User: The target is the DUF4258 domain-containing protein from Ureaplasma.

Target sequence: MSYYYKSKFRITDHALARFRERAASTDVNIKNLSDTFIIPIINERILGIRPLNSLNDNFHIYMDPKNKGYYFLVDKYTNTIISYTKRTNKNDFYHIKKVK

Starting minibinder sequence: QIITAADLEGFDPFVQQLARNRIADIEDSGLSEREKRRVLRRVRRAIRRVLRKSRTQRERDDGLIFIADILLDAVDDVEAFDRGLDAFLAALDQ

Backbone model:
């Protein structure tokens, strides 16, 4: 293969901890794996996700299809996963348009 | 009422809305009124600390995102909320 696979996303310690806690129900191995092995899992999962039509200039939202209601919050300029968290309110995303 | 619009003014509007929604989740929860006030007062102090300690807009916004994520736990597990917020504040002070 003439190309090296590279991780597209950087991950904060916060997001890594939240993913381990909140995504554990989606794969029993998430609880047992070290950070070294979880980071590739996160990257593979998020690469398969199309981000929502984000109206915010600074963030992309990647809804996790394997964990209902949970999403990756990503800084769109650095491709850094800041958080892995739950949408609990239909308005979590609706009012972004007025930011501009 | 405990956390006002003025408390959130220094943050990206998307992050403000996320925080307001997590605050509303507490207000609408089954927690006692005493626990709701206690949780929200701790959050208010943490927000003010983030504003004082952060040097950049990015650091401010990240701090509030982290607080909102920690607040997510309080509806079902106020002890997890307290532990998470303690750890966040300890890291913020270093």
């Amino acid at each position: 293969m003439s190309y090296y696979y590279k991780s597209k996303f950087r991950i904060t310690d916060h997001a890594l901890a939240r993913f381990r806690e909140r995504a554990a129900s989606t794969d029993v191995n998430i609880k047992n794996l070290s950070d070294t092995f979880i980071i590739p899992i996160i990257n593979e999962r998020i690469l398969g996700i199309r981000p929502l039509n984000s109206l915010n200039d600074n963030f992309h939202i990647y809804m996790d299809p394997k964990n209902k209601g949970y999403y990756f919050l990503v800084d769109k300029y650095t491709n850094t996963i800041i958080s892995y968290t739950k949408r609990t309110n239909k308005n979590d995303f609706y009012h972004i348009k007025k930011v501009k | 009422q405990i956390i006002t619009a003025a408390d959130l003014e220094g943050f990206d509007p998307f992050v403000q809305q996320l925080a307001r929604n997590r605050i509303a989740d507490i207000e609408d929860s089954g927690l006692s009124e005493r626990e709701k006030r206690r949780v929200l007062r701790r959050v208010r102090r943490a927000i003010r600390r983030v504003l004082r300690k952060s040097r950049t807009q990015r650091e401010r916004d990240d701090g509030l995102i982290f607080i909102a994520d920690i607040l997510l736990d309080a509806v079902d597990d106020v002890e997890a909320f307290d532990r998470g917020l303690d750890a966040f504040l300890a890291a913020l002070d270093q």

The structures and mutation effects discussed here come from computation, not from experiment. What does the first step, F14R in the binder, do?

Advisor: Binder F14, in helix 2, nestles among target N56, F59, I61, L73 and I96. Arginine there is expected to reduce affinity sharply. No reliable complex emerges, probably because a charge is poorly tolerated in this largely hydrophobic patch.

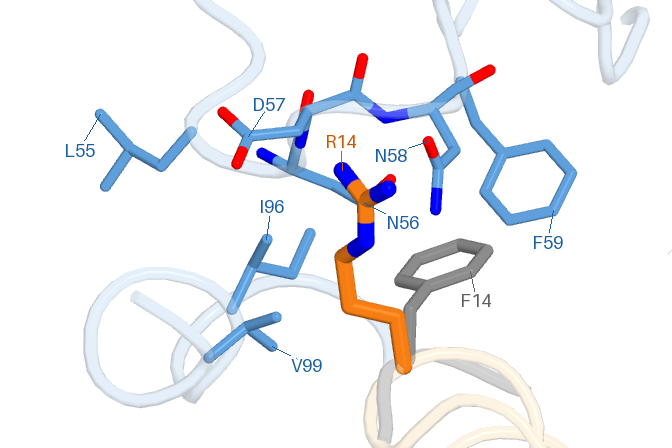
Binder F14R overlaid on the earlier pose, with the old side chain gray, the new one orange, and target residues including N56, F59 and I96 blue. Each close-up shows one of several predicted models, with close polar atoms joined by dashes; the text follows the consensus of the predictions, so the two can differ.

User: What about F14W together with I65M?

Advisor: Binder I65, in helix 4, touches target F59, L73 and I82, sharing the first two with F14. Predicted affinity is much lower, and the binding mode becomes uncertain. Tryptophan may be too bulky, though either mutation could be responsible.

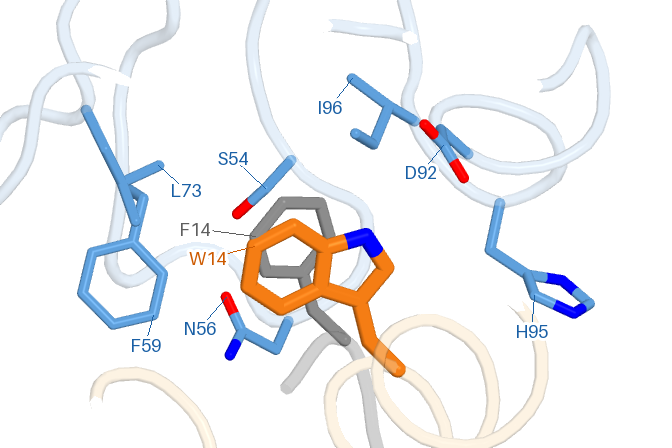
Binder F14W with target F59, L73 and I96.

User: How does N21T fare?

Advisor: Binder N21, in helix 2, rests against target N89 and hydrogen-bonds to target D92. The mutation is predicted to be strongly deleterious. The binder has no dependable placement, perhaps because threonine lacks the reach of the amide and is less suited to a helix.

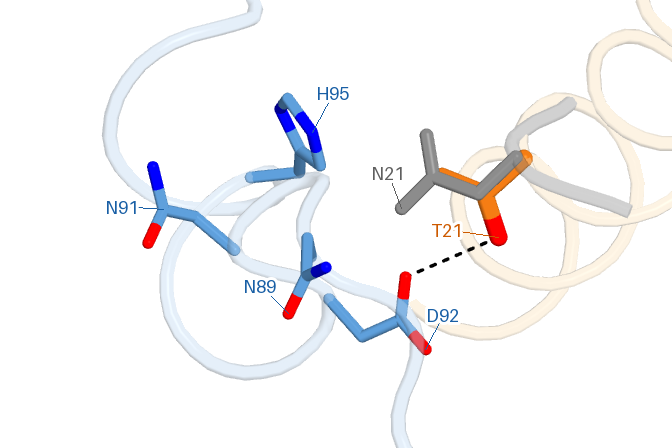
Binder N21T with target N89 and D92.

User: And F14M with D25A?

Advisor: Binder F14 occupies the hydrophobic patch, while D25, further along helix 2, hydrogen-bonds to target T88. The pair is expected to reduce affinity greatly. Without a trustworthy structure, the costs of losing the ring and the hydrogen bond cannot be separated.

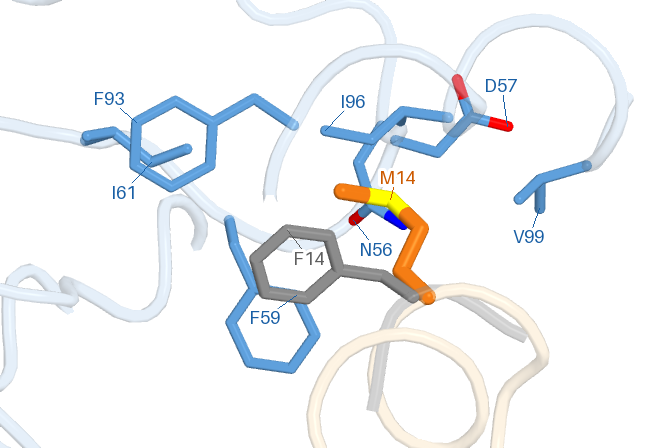
Binder F14M overlaid on the earlier pose, near target F59, I61 and I96.

User: What if F14M comes with D73Q?

Advisor: Binder D73, in helix 4, forms a salt bridge with target R22 but also lies near the like-charged target E21. Changing it along with F14 leaves predicted affinity far lower, with no well-defined complex. Any relief from repulsion is presumably outweighed by losing the ring, the bridge or both.

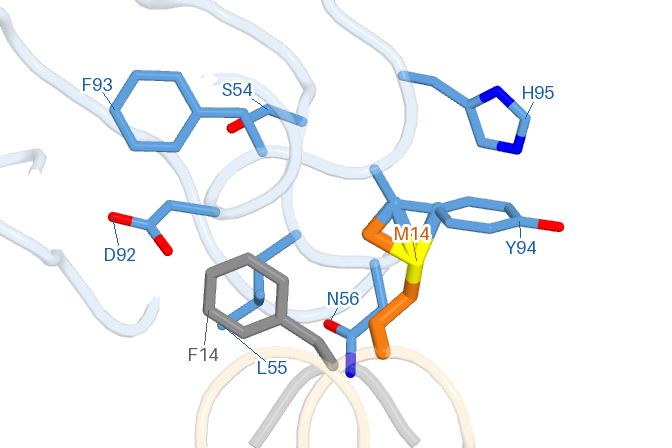
Binder F14M with target N56, F93 and H95.

User: What does F66M do?

Advisor: Binder F66, in helix 4, lies against target H14 and I82. Methionine is expected to enhance affinity, and this variant replaces the starting design as the incumbent. M66 keeps both contacts and adds target T12, while binder D12 gains contact with target F59. A flexible chain probably follows this surface better than a rigid ring.

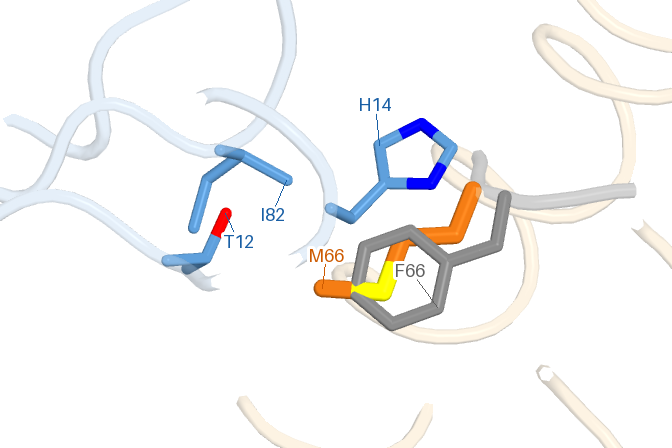
Binder F66M with target T12, H14 and I82.

User: With M66 carried forward, what about G30P?

Advisor: Binder G30 sits in a loop and makes no consistent contact with the target. The step is predicted to be neutral, so the incumbent stays. Proline makes no consistent contact either, and packing shifts only a little elsewhere, suggesting that stiffening this loop matters little.

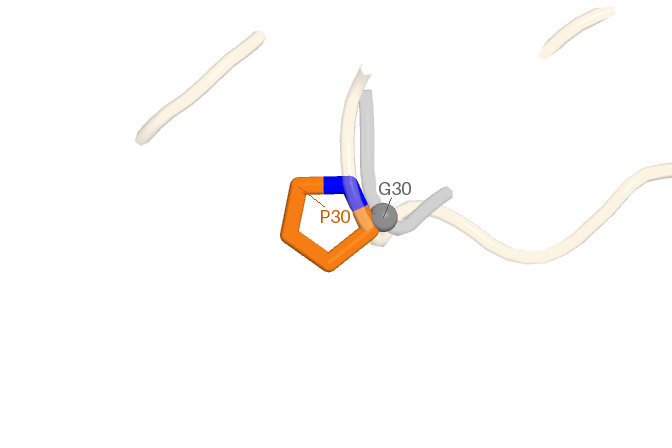
Binder G30P, with no target residue near enough to show.

User: How about F14L plus L18A?

Advisor: In the incumbent, binder F14 contacts target N56, F59, I61, L73 and H95, and binder L18, a helical turn away, touches target D92. Predicted affinity is far lower with the pair. L14 shifts to target L55, N56 and Y94, A18 meets target F93, and the hydrogen bonds to target N58 and T88 disappear. The smaller side chains seem to let helix 2 slip out of position.

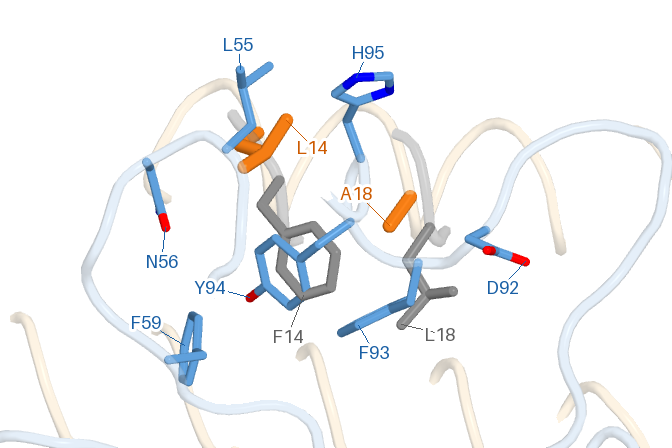
Binder F14L and L18A with target L55, N56, D92, F93 and Y94.

User: What happens with D25S?

Advisor: Binder D25 supplies a hydrogen bond to target T88. Serine is predicted to be highly deleterious. It only grazes T88, and a new hydrogen bond from binder R22 to target T85 does not compensate. Serine is probably too short to hold this target loop.

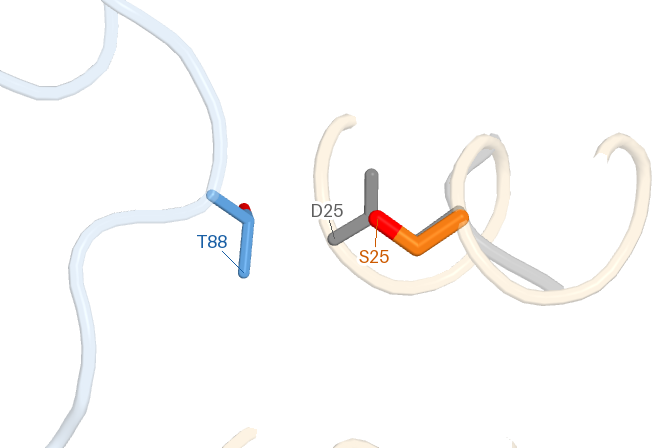
Binder D25S with target T88.

User: And D62T combined with D69W?

Advisor: Both are in binder helix 4. D62 touches target I82 near the like-charged target D75, while D69 hydrogen-bonds to target H14 and T85, contacts target R18 and forms a salt bridge with target R22. The combination is expected to reduce affinity severely. No credible arrangement results, plausibly because tryptophan disrupts that polar network, although D62T may contribute.

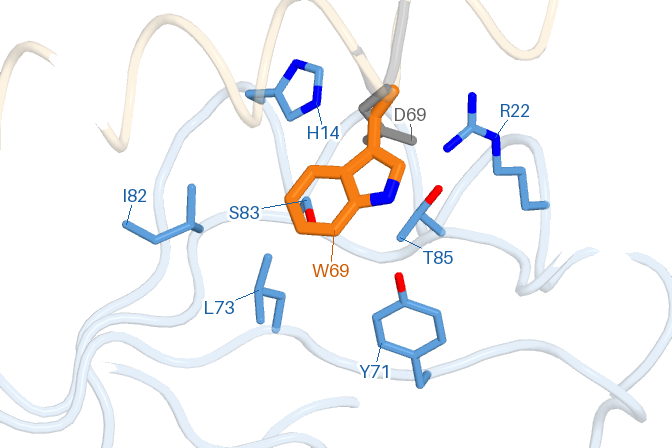
Binder D69W overlaid on the earlier pose, near target H14, R22 and T85.

User: What does F14L do alone?

Advisor: The binder's F14 ring spans the patch around target F59, I61 and L73. With leucine, predicted affinity is much lower. L14 reaches only target N56 and F59, and binder D62 and M66 both lose target I82. Hydrophobicity alone appears insufficient, and the ring may help seat helix 4 as well.

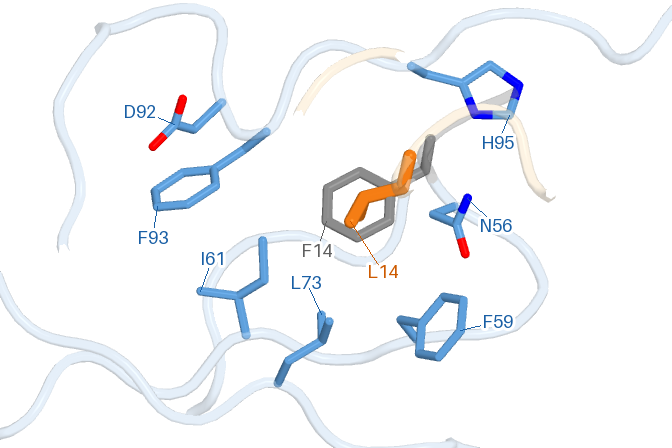
Binder F14L with target N56, F59, I61 and L73.

User: And F14I?

Advisor: This replaces the same ring, which lies against the aromatic target F59 and H95. Isoleucine is predicted to be very deleterious. The binder cannot be placed with confidence, and a short, branched side chain is probably a poor substitute for a broad, flat one.

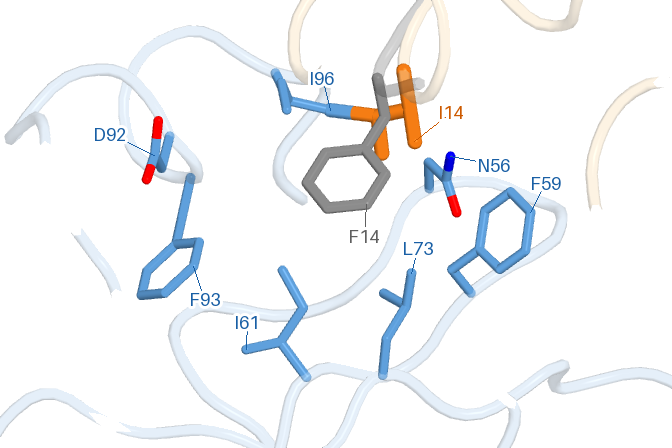
Binder F14I with target F59, I61 and L73.

User: What about A6E with V15A?

Advisor: Binder A6, in helix 1, has no persistent target contact, while V15, in helix 2, touches target F59. Predicted affinity is higher, and both mutations join the incumbent. Neither new residue contacts the target consistently. Elsewhere, binder D69 gains a salt bridge to target R18 and binder R58 reaches target N58, while binder L72 leaves target K86. The binder may settle differently, but the contacts do not clearly explain the gain or show which mutation produces it.

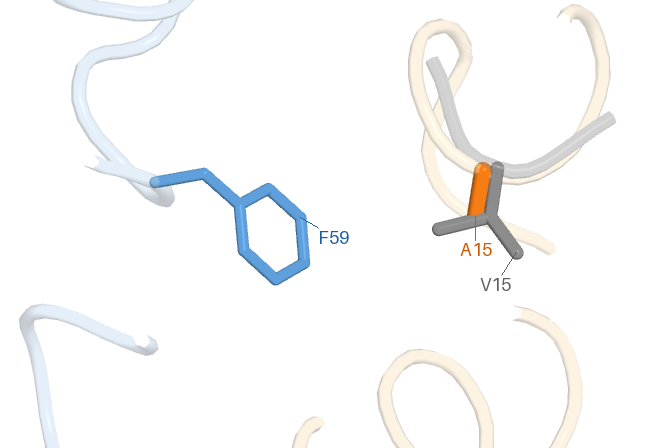
Binder V15A with target F59.

User: On that background, how does D12T do?

Advisor: Binder D12, in the loop before helix 2, hydrogen-bonds to target N56 and N58 and leans on target F59. Threonine is expected to reduce affinity substantially. It bonds to target D57 instead, and binder M66 loses target I82. The carboxylate likely holds the two asparagines in a way that one hydroxyl cannot.

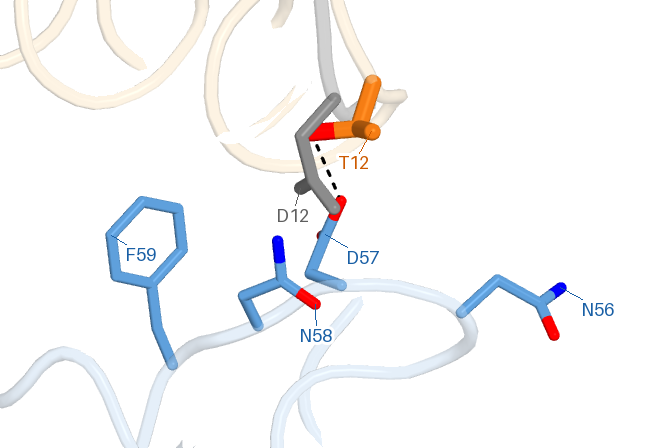
Binder D12T with target N56, D57, N58 and F59.

User: What is the effect of D69Q?

Advisor: Binder D69 now hydrogen-bonds to target H14, S83 and T85 and forms salt bridges with target R18 and R22. For glutamine, predicted affinity is far lower, and the docking is unreliable. Since glutamine is still polar, the site seems to need aspartate's charge, its shorter length or both.

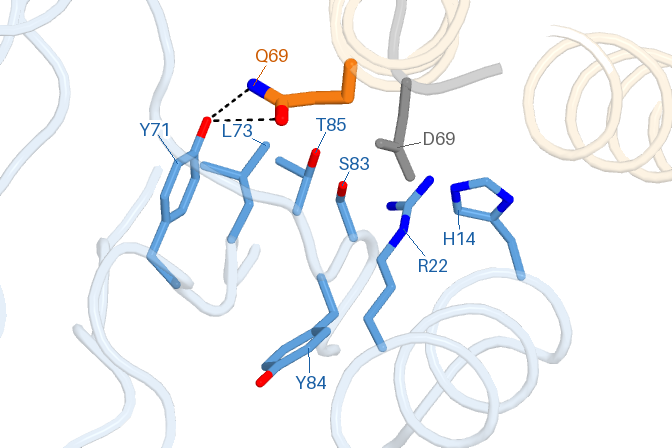
Binder D69Q with target H14, R22, S83 and T85.

User: And I65Y with M66Y?

Advisor: Binder I65 contacts target F59, L73 and I82, and binder M66 contacts target T12, H14 and I82. The double mutation is predicted to be severely deleterious, and it yields no convincing complex. Two large rings may crowd this face of helix 4, though their separate effects are unknown.

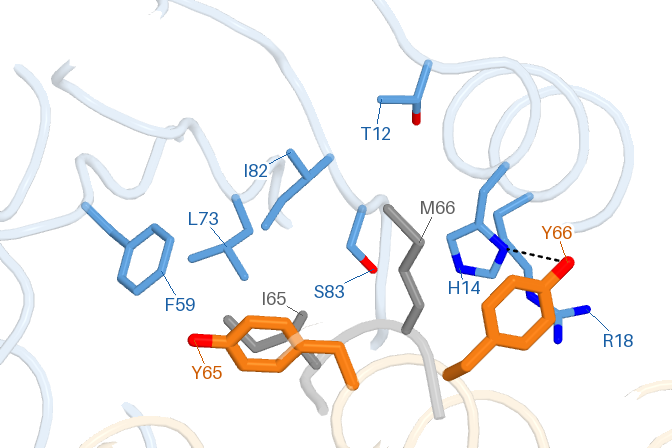
Binder I65Y and M66Y with target H14, F59, L73 and I82.

User: How does F14S turn out?

Advisor: In the current incumbent, binder F14 touches target F59, I61, L73, H95 and I96. Serine is expected to reduce affinity drastically. It trades all that packing for a hydrogen bond to the backbone of target N56, probably leaving the hydrophobic patch poorly covered.

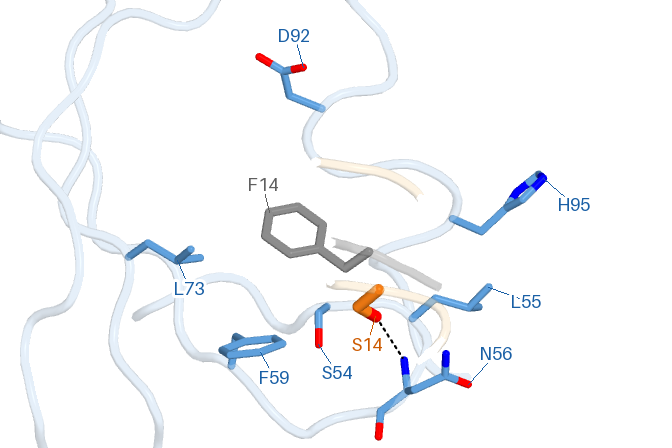
Binder F14S with target N56, F59 and L73.

User: What about F14Y?

Advisor: Binder F14 sits in the same patch, between target F59 and the loop bearing target H95 and I96. Predicted affinity is lower with tyrosine, though less dramatically than with the other replacements. Y14 keeps the same partners, but binder D69 and D73 lose their salt bridges to target R18, and D69 loses its hydrogen bond to target S83. Accommodating the hydroxyl may nudge the binder enough to disturb those distant contacts.

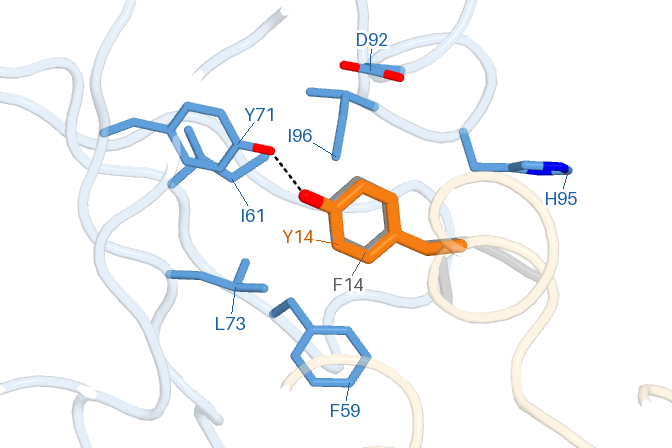
Binder F14Y with target F59, I61, L73, H95 and I96.

User: And Q17F?

Advisor: Binder Q17, in helix 2, rests on target H95. This step is predicted to be strongly deleterious. F17 keeps H95 and adds target N91 and D92, but binder P13 loses target H95, binder L18 loses target D92, and binder R58 loses target N58. The ring may win its contacts by displacing more useful ones.

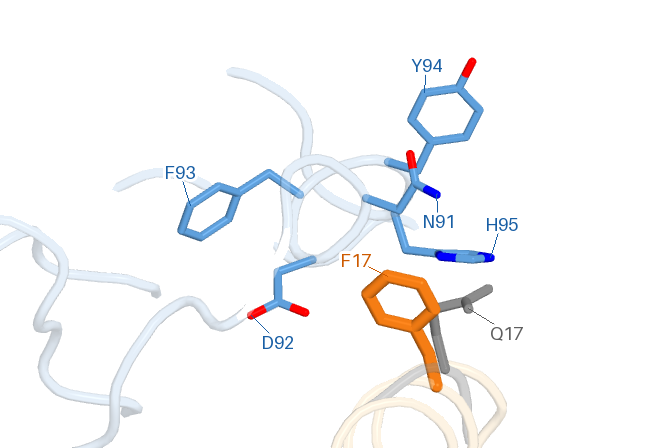
Binder Q17F with target N91, D92 and H95.

User: Which design comes out best overall?

Advisor: It is the incumbent carrying A6E, V15A and F66M. Its predicted affinity is much higher than that of the starting design, and its interface is modelled with confidence.

Final sequence: QIITAEDLEGFDPFAQQLARNRIADIEDSGLSEREKRRVLRRVRRAIRRVLRKSRTQRERDDGLIMIADILLDAVDDVEAFDRGLDAFLAALDQ

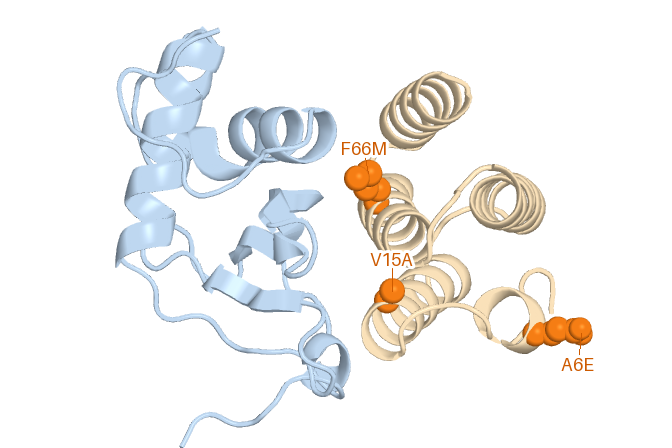
The whole final complex, with the target pale blue, the binder pale orange and the side chains changed by A6E, V15A and F66M as orange spheres.

User: What does this target want from a binder?

Advisor: The predictions favor a closely fitted hydrophobic center. Phenylalanine at binder position 14 covers target F59, I61 and L73, and even tyrosine falls short of it. Beside it, they favor keeping binder I65 and placing a flexible methionine at 66, against target T12, H14 and I82.

Around that center, they favor polar side chains of specific reach and charge. Binder D69 engages target H14, S83 and T85 and, with binder D73, pairs with target R18 and R22. Binder D12 holds target N56 and N58, and binder N21 bonds to target D92. Binder D25 is preferred over serine, although its bond to target T88 is not a steady feature of the final model. Alanine at binder 15 and glutamate at 6 are supported only as a pair.

The predictions argue against removing the ring at binder 14, replacing the aspartate at 69, swapping 12, 21 or 25 for small hydroxyl side chains, and adding aromatic bulk at 17 or at 65 and 66 together.